User: What chemical problem does this site on a bacterial LuxR family transcriptional regulator pose for an 89-residue minibinder?

Target: MDRRAELKRAARETRPEAGVYQIRNVRSGRILVESTLNLKTLNGRRMELARGWHRNAQLRADVSALGPEAFVVEILEVLPEKDEGVVFPRDAVRQLEKAWLERLQPYGDRGYNDRPGPDAPPAESRSVTNGGSSSPA

Starting binder: SSKYEDMIMNLVKDTSYDPDEAYDKSEAAYKEMGLTAREFLNEVFKVKKKYGLIKESPEELMEETKDWDDDQYLEMAASLVLYIKDKLL

Advisor: The site mixes charge with grease. The target's M47 and W53 offer nonpolar surface, but around them lie the acidic E48 and many arginines, including R45, R51 and R55. A binder has to cover the former while compensating any charges it takes out of water. All structures and binding effects here are model predictions, and experiments might show otherwise.

User: The starting design is the first reference. What does L61W do? The binder's helix 4 leucine touches the target's M47, R51 and W53.

Advisor: Predicted binding is much weaker. The tryptophan keeps only M47, the binder repositions, and its E56 loses a salt bridge to the target's R51. The ring is probably too bulky here.

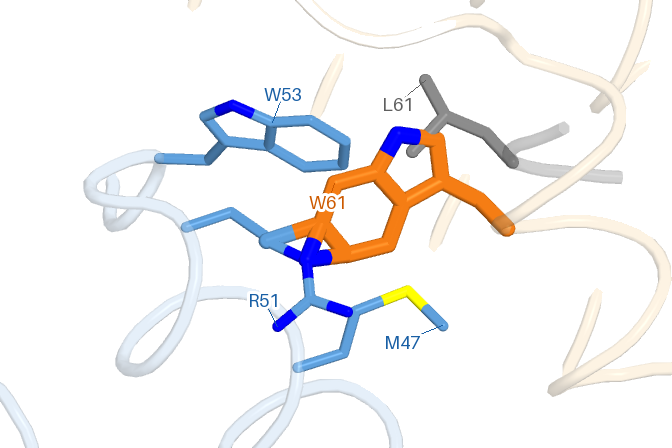
L61W near the target's M47, R51 and W53, with the old side chain gray, the new one orange and target residues blue. Here and below, any dashes link polar atoms that lie close in one sampled model; the text counts only contacts that most of the models share.

User: And S79P, in binder helix 5, where serine hydrogen-bonds to the target's E48?

Advisor: It is predicted to be damaging. Proline finds no lasting partner, and the binder's Y83 leaves the target's W53. Lacking both a hydroxyl and a backbone NH, proline likely costs the bond and strains the helix.

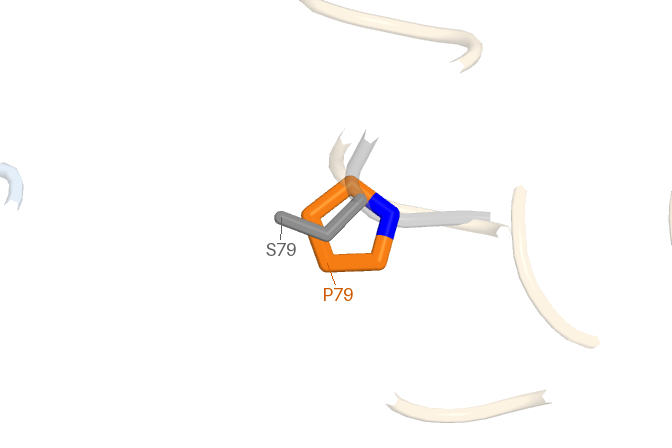
S79P, with the old binder laid onto the new pose and no target residue close enough to draw.

User: What about P19A/E64R/K87G? On the target, P19 touches R55, E64 touches M47 and pairs with R51, and K87 sits near the like-charged R60.

Advisor: The variant is predicted to be highly deleterious, and no reliable binding arrangement emerges. An arginine facing R51 could repel it, but no swap can be singled out.

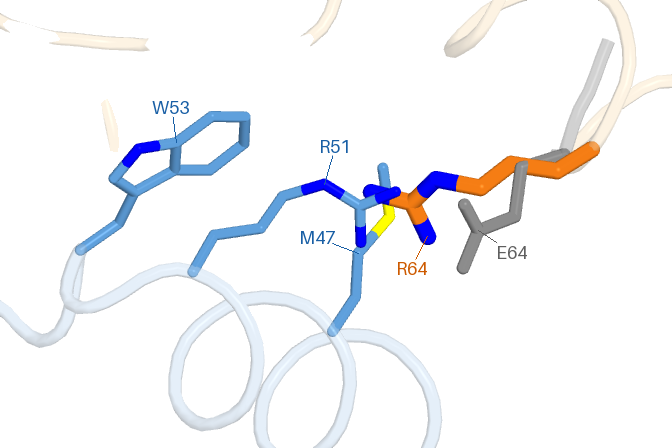
E64R laid onto the earlier design's pose, near the target's M47, R51 and W53.

User: D71E/E75M/D86N alters helix 5. D71 hydrogen-bonds to the target's N38, E75 touches T41 and pairs with R45, and D86 pairs with R60. How does it fare?

Advisor: Predicted binding is weaker. The binder's E71 only grazes N38 and T41, M75 retains just T41, and N86 brushes R55. The lost polar bonds plausibly share the blame.

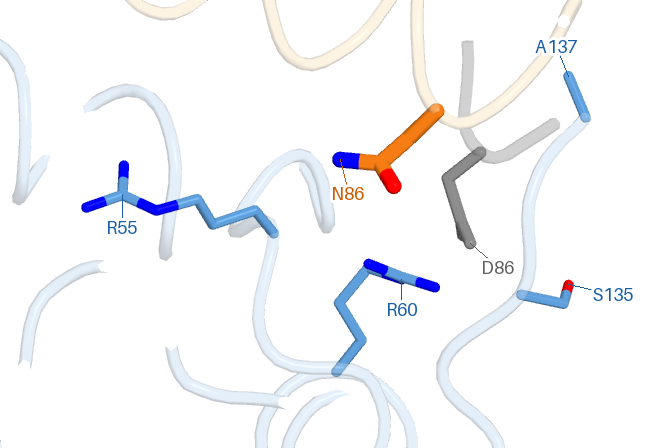
D86N with the target's R55, R60, S135 and A137.

User: And K48N/M76P/K87F? The binder's K48 and M76 both meet the target's W53, M76 also meets M47, and K87 lies near R60.

Advisor: This combination is predicted to be damaging. The binder settles differently, with N48 disengaged, P76 skimming the target's R45 and E48, and F87 against P136. Uncovering W53 and putting proline in helix 5 may both contribute.

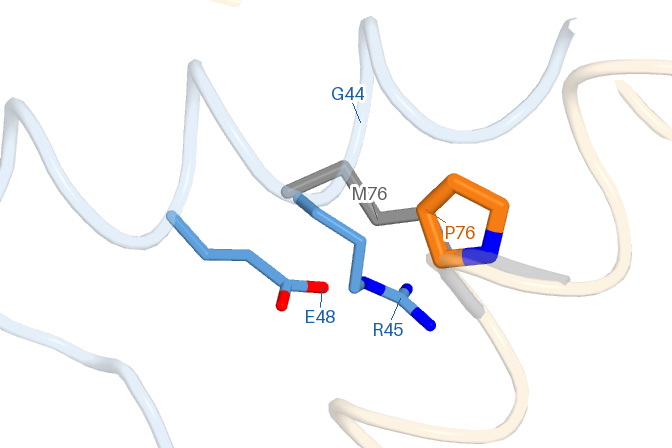
M76P near the target's G44, R45 and E48, with the old binder laid onto the new pose.

User: The binder's loop residue D69 only brushes the target's N38 and K40. What happens with D69W?

Advisor: Predicted binding becomes far weaker. Tryptophan reaches the target's P16 and K40, but the binder moves and its K48 leaves W53. Fitting the ring at this edge may disturb contacts elsewhere.

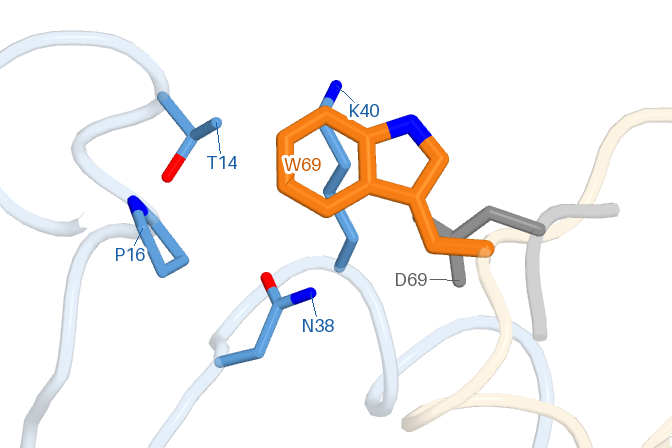
D69W among the target's T14, P16, N38 and K40.

User: What of F45L, in binder helix 3, where phenylalanine rests against the target's W53?

Advisor: The swap is predicted to be deleterious. Leucine holds no consistent contact and the binder is displaced, suggesting that the longer aromatic side chain is needed to reach W53.

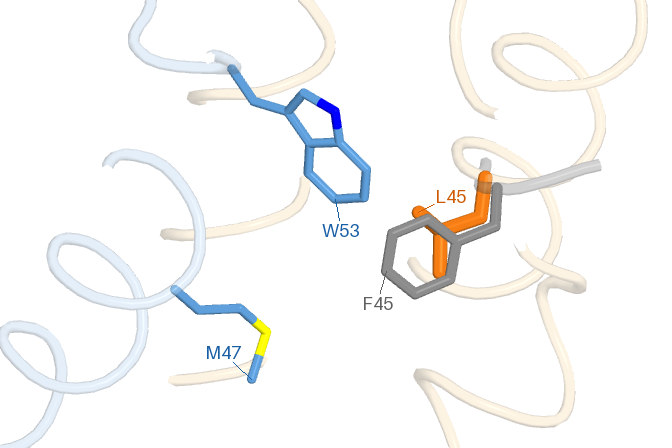
F45L beside the target's M47 and W53.

User: L80 in binder helix 5 also touches the target's W53. What does L80I do?

Advisor: It is predicted to be neutral, so the reference stays. Isoleucine only skims W53, while the binder's M76 gains the target's G44 and E48, which may compensate.

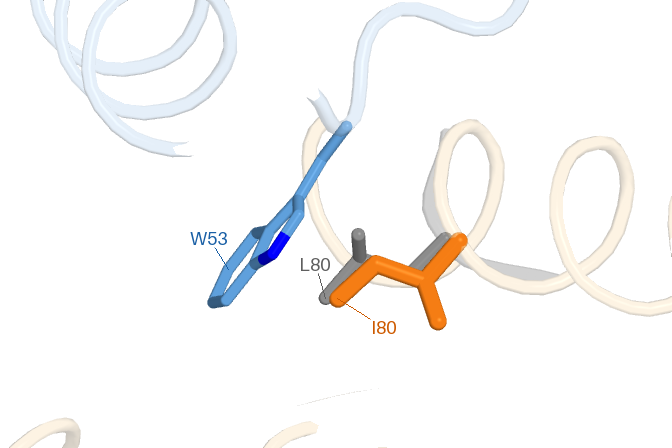
L80I beside the target's W53.

User: What about L53S/L61W/L82M? The binder's L53 grazes the target's W53, L61 touches M47, R51 and W53, and L82 grazes R55.

Advisor: Predicted binding is weaker. The binder's S53 disengages, W61 again keeps only M47, and M82 lies against R55. The drop is smaller than with L61W alone, perhaps softened by that contact or by new salt bridges from the binder's D18 to R94 and D69 to K40.

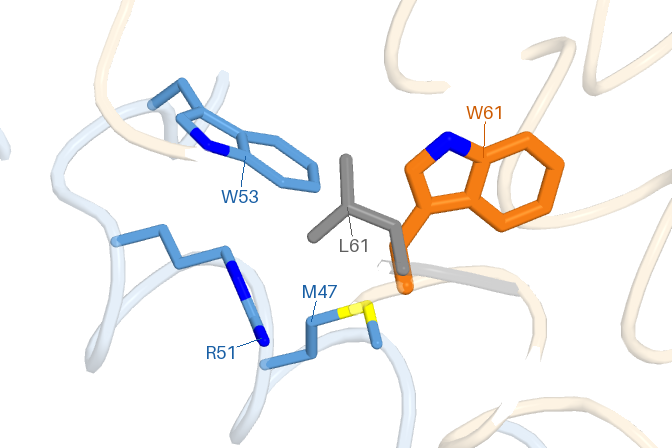
L61W in this variant, with the target's M47, R51 and W53.

User: And E75K alone, where the binder's glutamate touches the target's T41 and pairs with R45?

Advisor: It is predicted to be severely damaging, leaving no trustworthy model of the complex. Reversing the charge presumably turns attraction to R45 into repulsion.

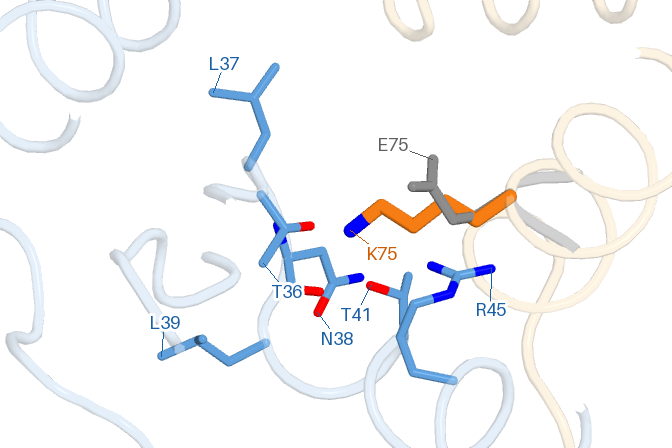
E75K laid onto the earlier design's pose, near the target's N38, T41 and R45.

User: How does M76F fare, given the helix 5 methionine's contacts with the target's M47 and W53?

Advisor: Predicted binding is stronger, and this variant becomes the reference. Phenylalanine keeps both partners and adds G44 and E48. Glycine has no side chain, so it likely leaves room for a flat ring. The binder readjusts, its L61 giving up M47 and its D20 no longer resting against R90.

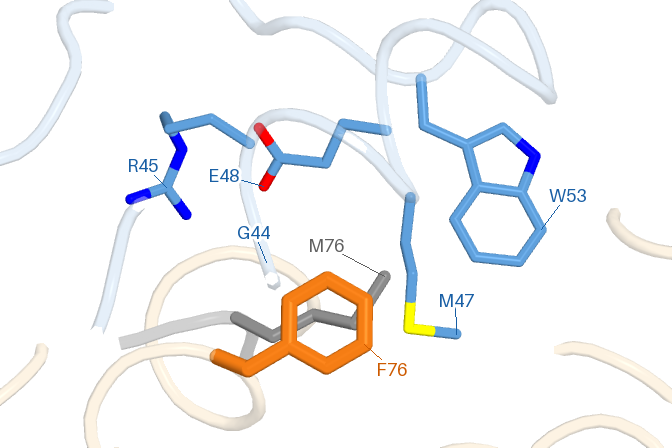
M76F with the target's G44, R45, M47, E48 and W53.

User: On that reference, what does E75L do? The glutamate still meets the target's T41 and R45.

Advisor: This swap is predicted to be strongly deleterious. Leucine touches N38, K40 and T41, but the R45 salt bridge goes, the binder moves, and its D71 and Q72 lose hydrogen bonds. Nonpolar contact apparently cannot replace the charge.

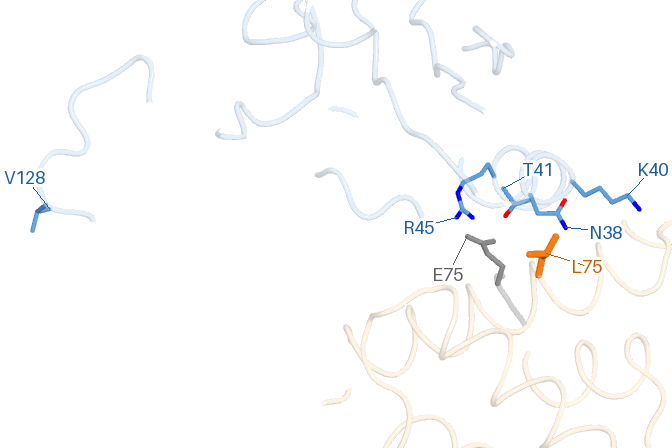
E75L near the target's N38, K40, T41 and R45.

User: And L61F, with the binder's leucine now against the target's R51 and W53?

Advisor: Predicted binding is much weaker. Phenylalanine meets M47 and W53, but the binder reorients, its E56 loses R51, and its W68 leaves N43 and M47. As with tryptophan, a ring seems to crowd this spot.

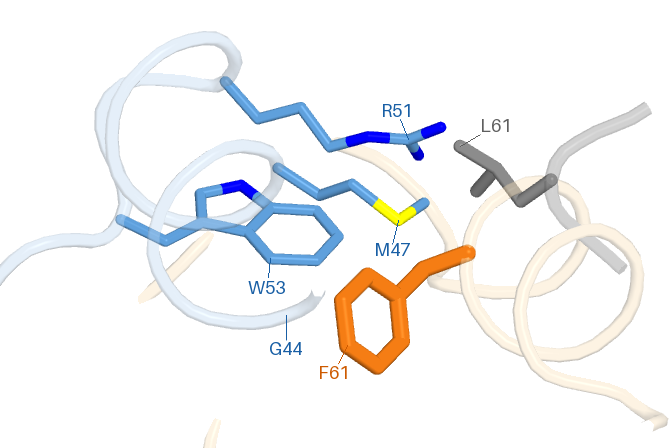
L61F with the target's G44, M47, R51 and W53.

User: The binder's loop residue E56 lies along the target's R51 and forms a salt bridge with it. What about E56L?

Advisor: It is predicted to be very damaging. Leucine touches R51 and W53, but in the altered arrangement the binder's L61 leaves R51 and L80 leaves W53. R51 probably needs a negative partner here, beyond mere cover.

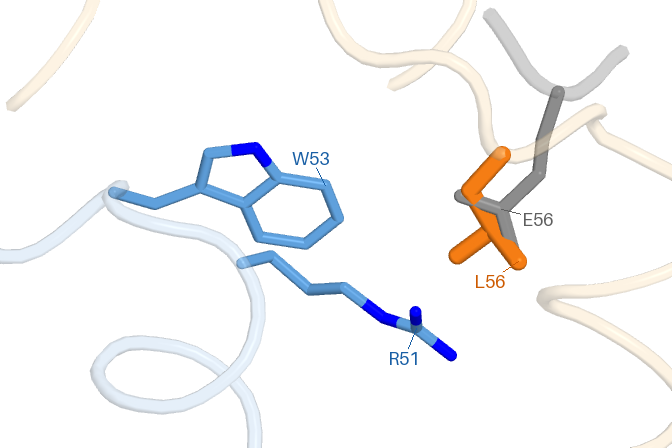
E56L beside the target's R51 and W53.

User: What does E60S/L61E/E75D do? The binder's E60 has no regular partner, L61 touches the target's R51 and W53, and E75 meets T41 and R45.

Advisor: The set is predicted to be tolerated, with essentially no change, and is not carried forward. S60 stays free and D75 keeps both partners. As the binder shifts, its E61 touches W53 and pairs with R51, while E56 lets go. One acid may be standing in for another, though no swap is isolated.

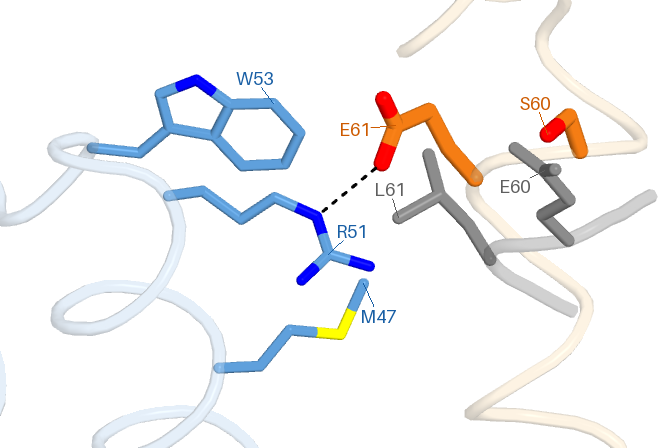
L61E and E60S with the target's M47, R51 and W53.

User: And Y17D/I54M/S79R? The binder's loop residues Y17 and I54 respectively graze the target's S125 and touch W53, while S79 now hydrogen-bonds to R45 and E48.

Advisor: Together they are predicted to be advantageous, giving a new reference. D17 pairs with the target's R55, and M54 keeps W53. R79 lies along R45 and E48, forming a salt bridge with E48 despite R45's like charge. The binder's D24 regains R90 and L61 regains M47, while D86 loses R60. The new charge pairs could explain the gain, but credit belongs to the set.

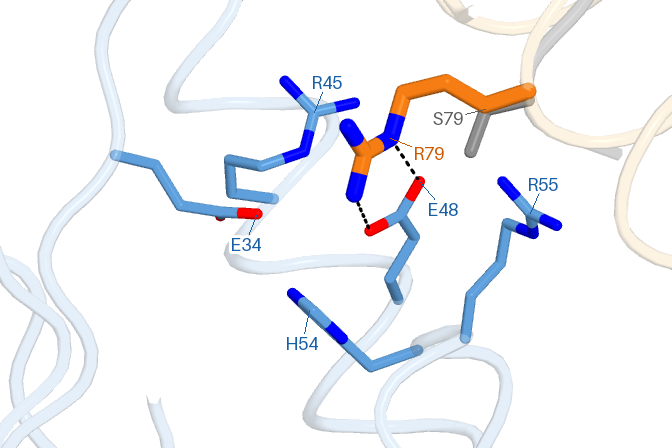
S79R with the target's E34, R45, E48, H54 and R55.

User: Which design is best overall?

Advisor: That one, carrying Y17D/I54M/M76F/S79R. Its predicted binding is far stronger than the starting design's, and its interface is modelled with confidence.

Final binder: SSKYEDMIMNLVKDTSDDPDEAYDKSEAAYKEMGLTAREFLNEVFKVKKKYGLMKESPEELMEETKDWDDDQYLEFAARLVLYIKDKLL

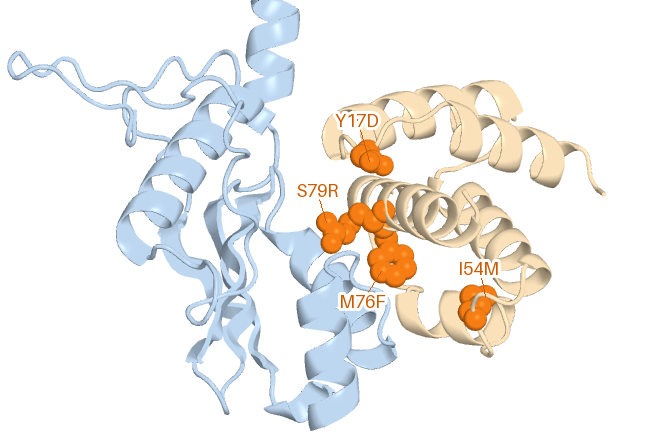
The whole final complex, with the target pale blue, the binder pale orange and side chains that differ from the start as orange spheres.

User: So what does this target want from a binder?

Advisor: The predictions favor a fitted nonpolar center ringed by matched charges. At the center, they favor phenylalanine at binder position 76, over the target's G44, M47 and W53, and at 45, against W53. Position 61 suits leucine, with glutamate tolerated in one combination, and 80 accepts leucine or isoleucine.

Around that center, the clearest preferences are for an acid at binder position 75, facing R45, and one at 56, facing R51. The binder's E64 also pairs with R51, and D20 and D24 engage the R90 and R94 patch, though their individual worth is untested. D17 opposite R55, M54 against W53 and R79 opposite E48 are favored as a group.

The predictions argue against aromatic rings at binder position 61, tryptophan at 69, proline in helix 5, a positive charge at 75, and trading the acid at 56 or 75 for a nonpolar side chain, even one that touches more of the target.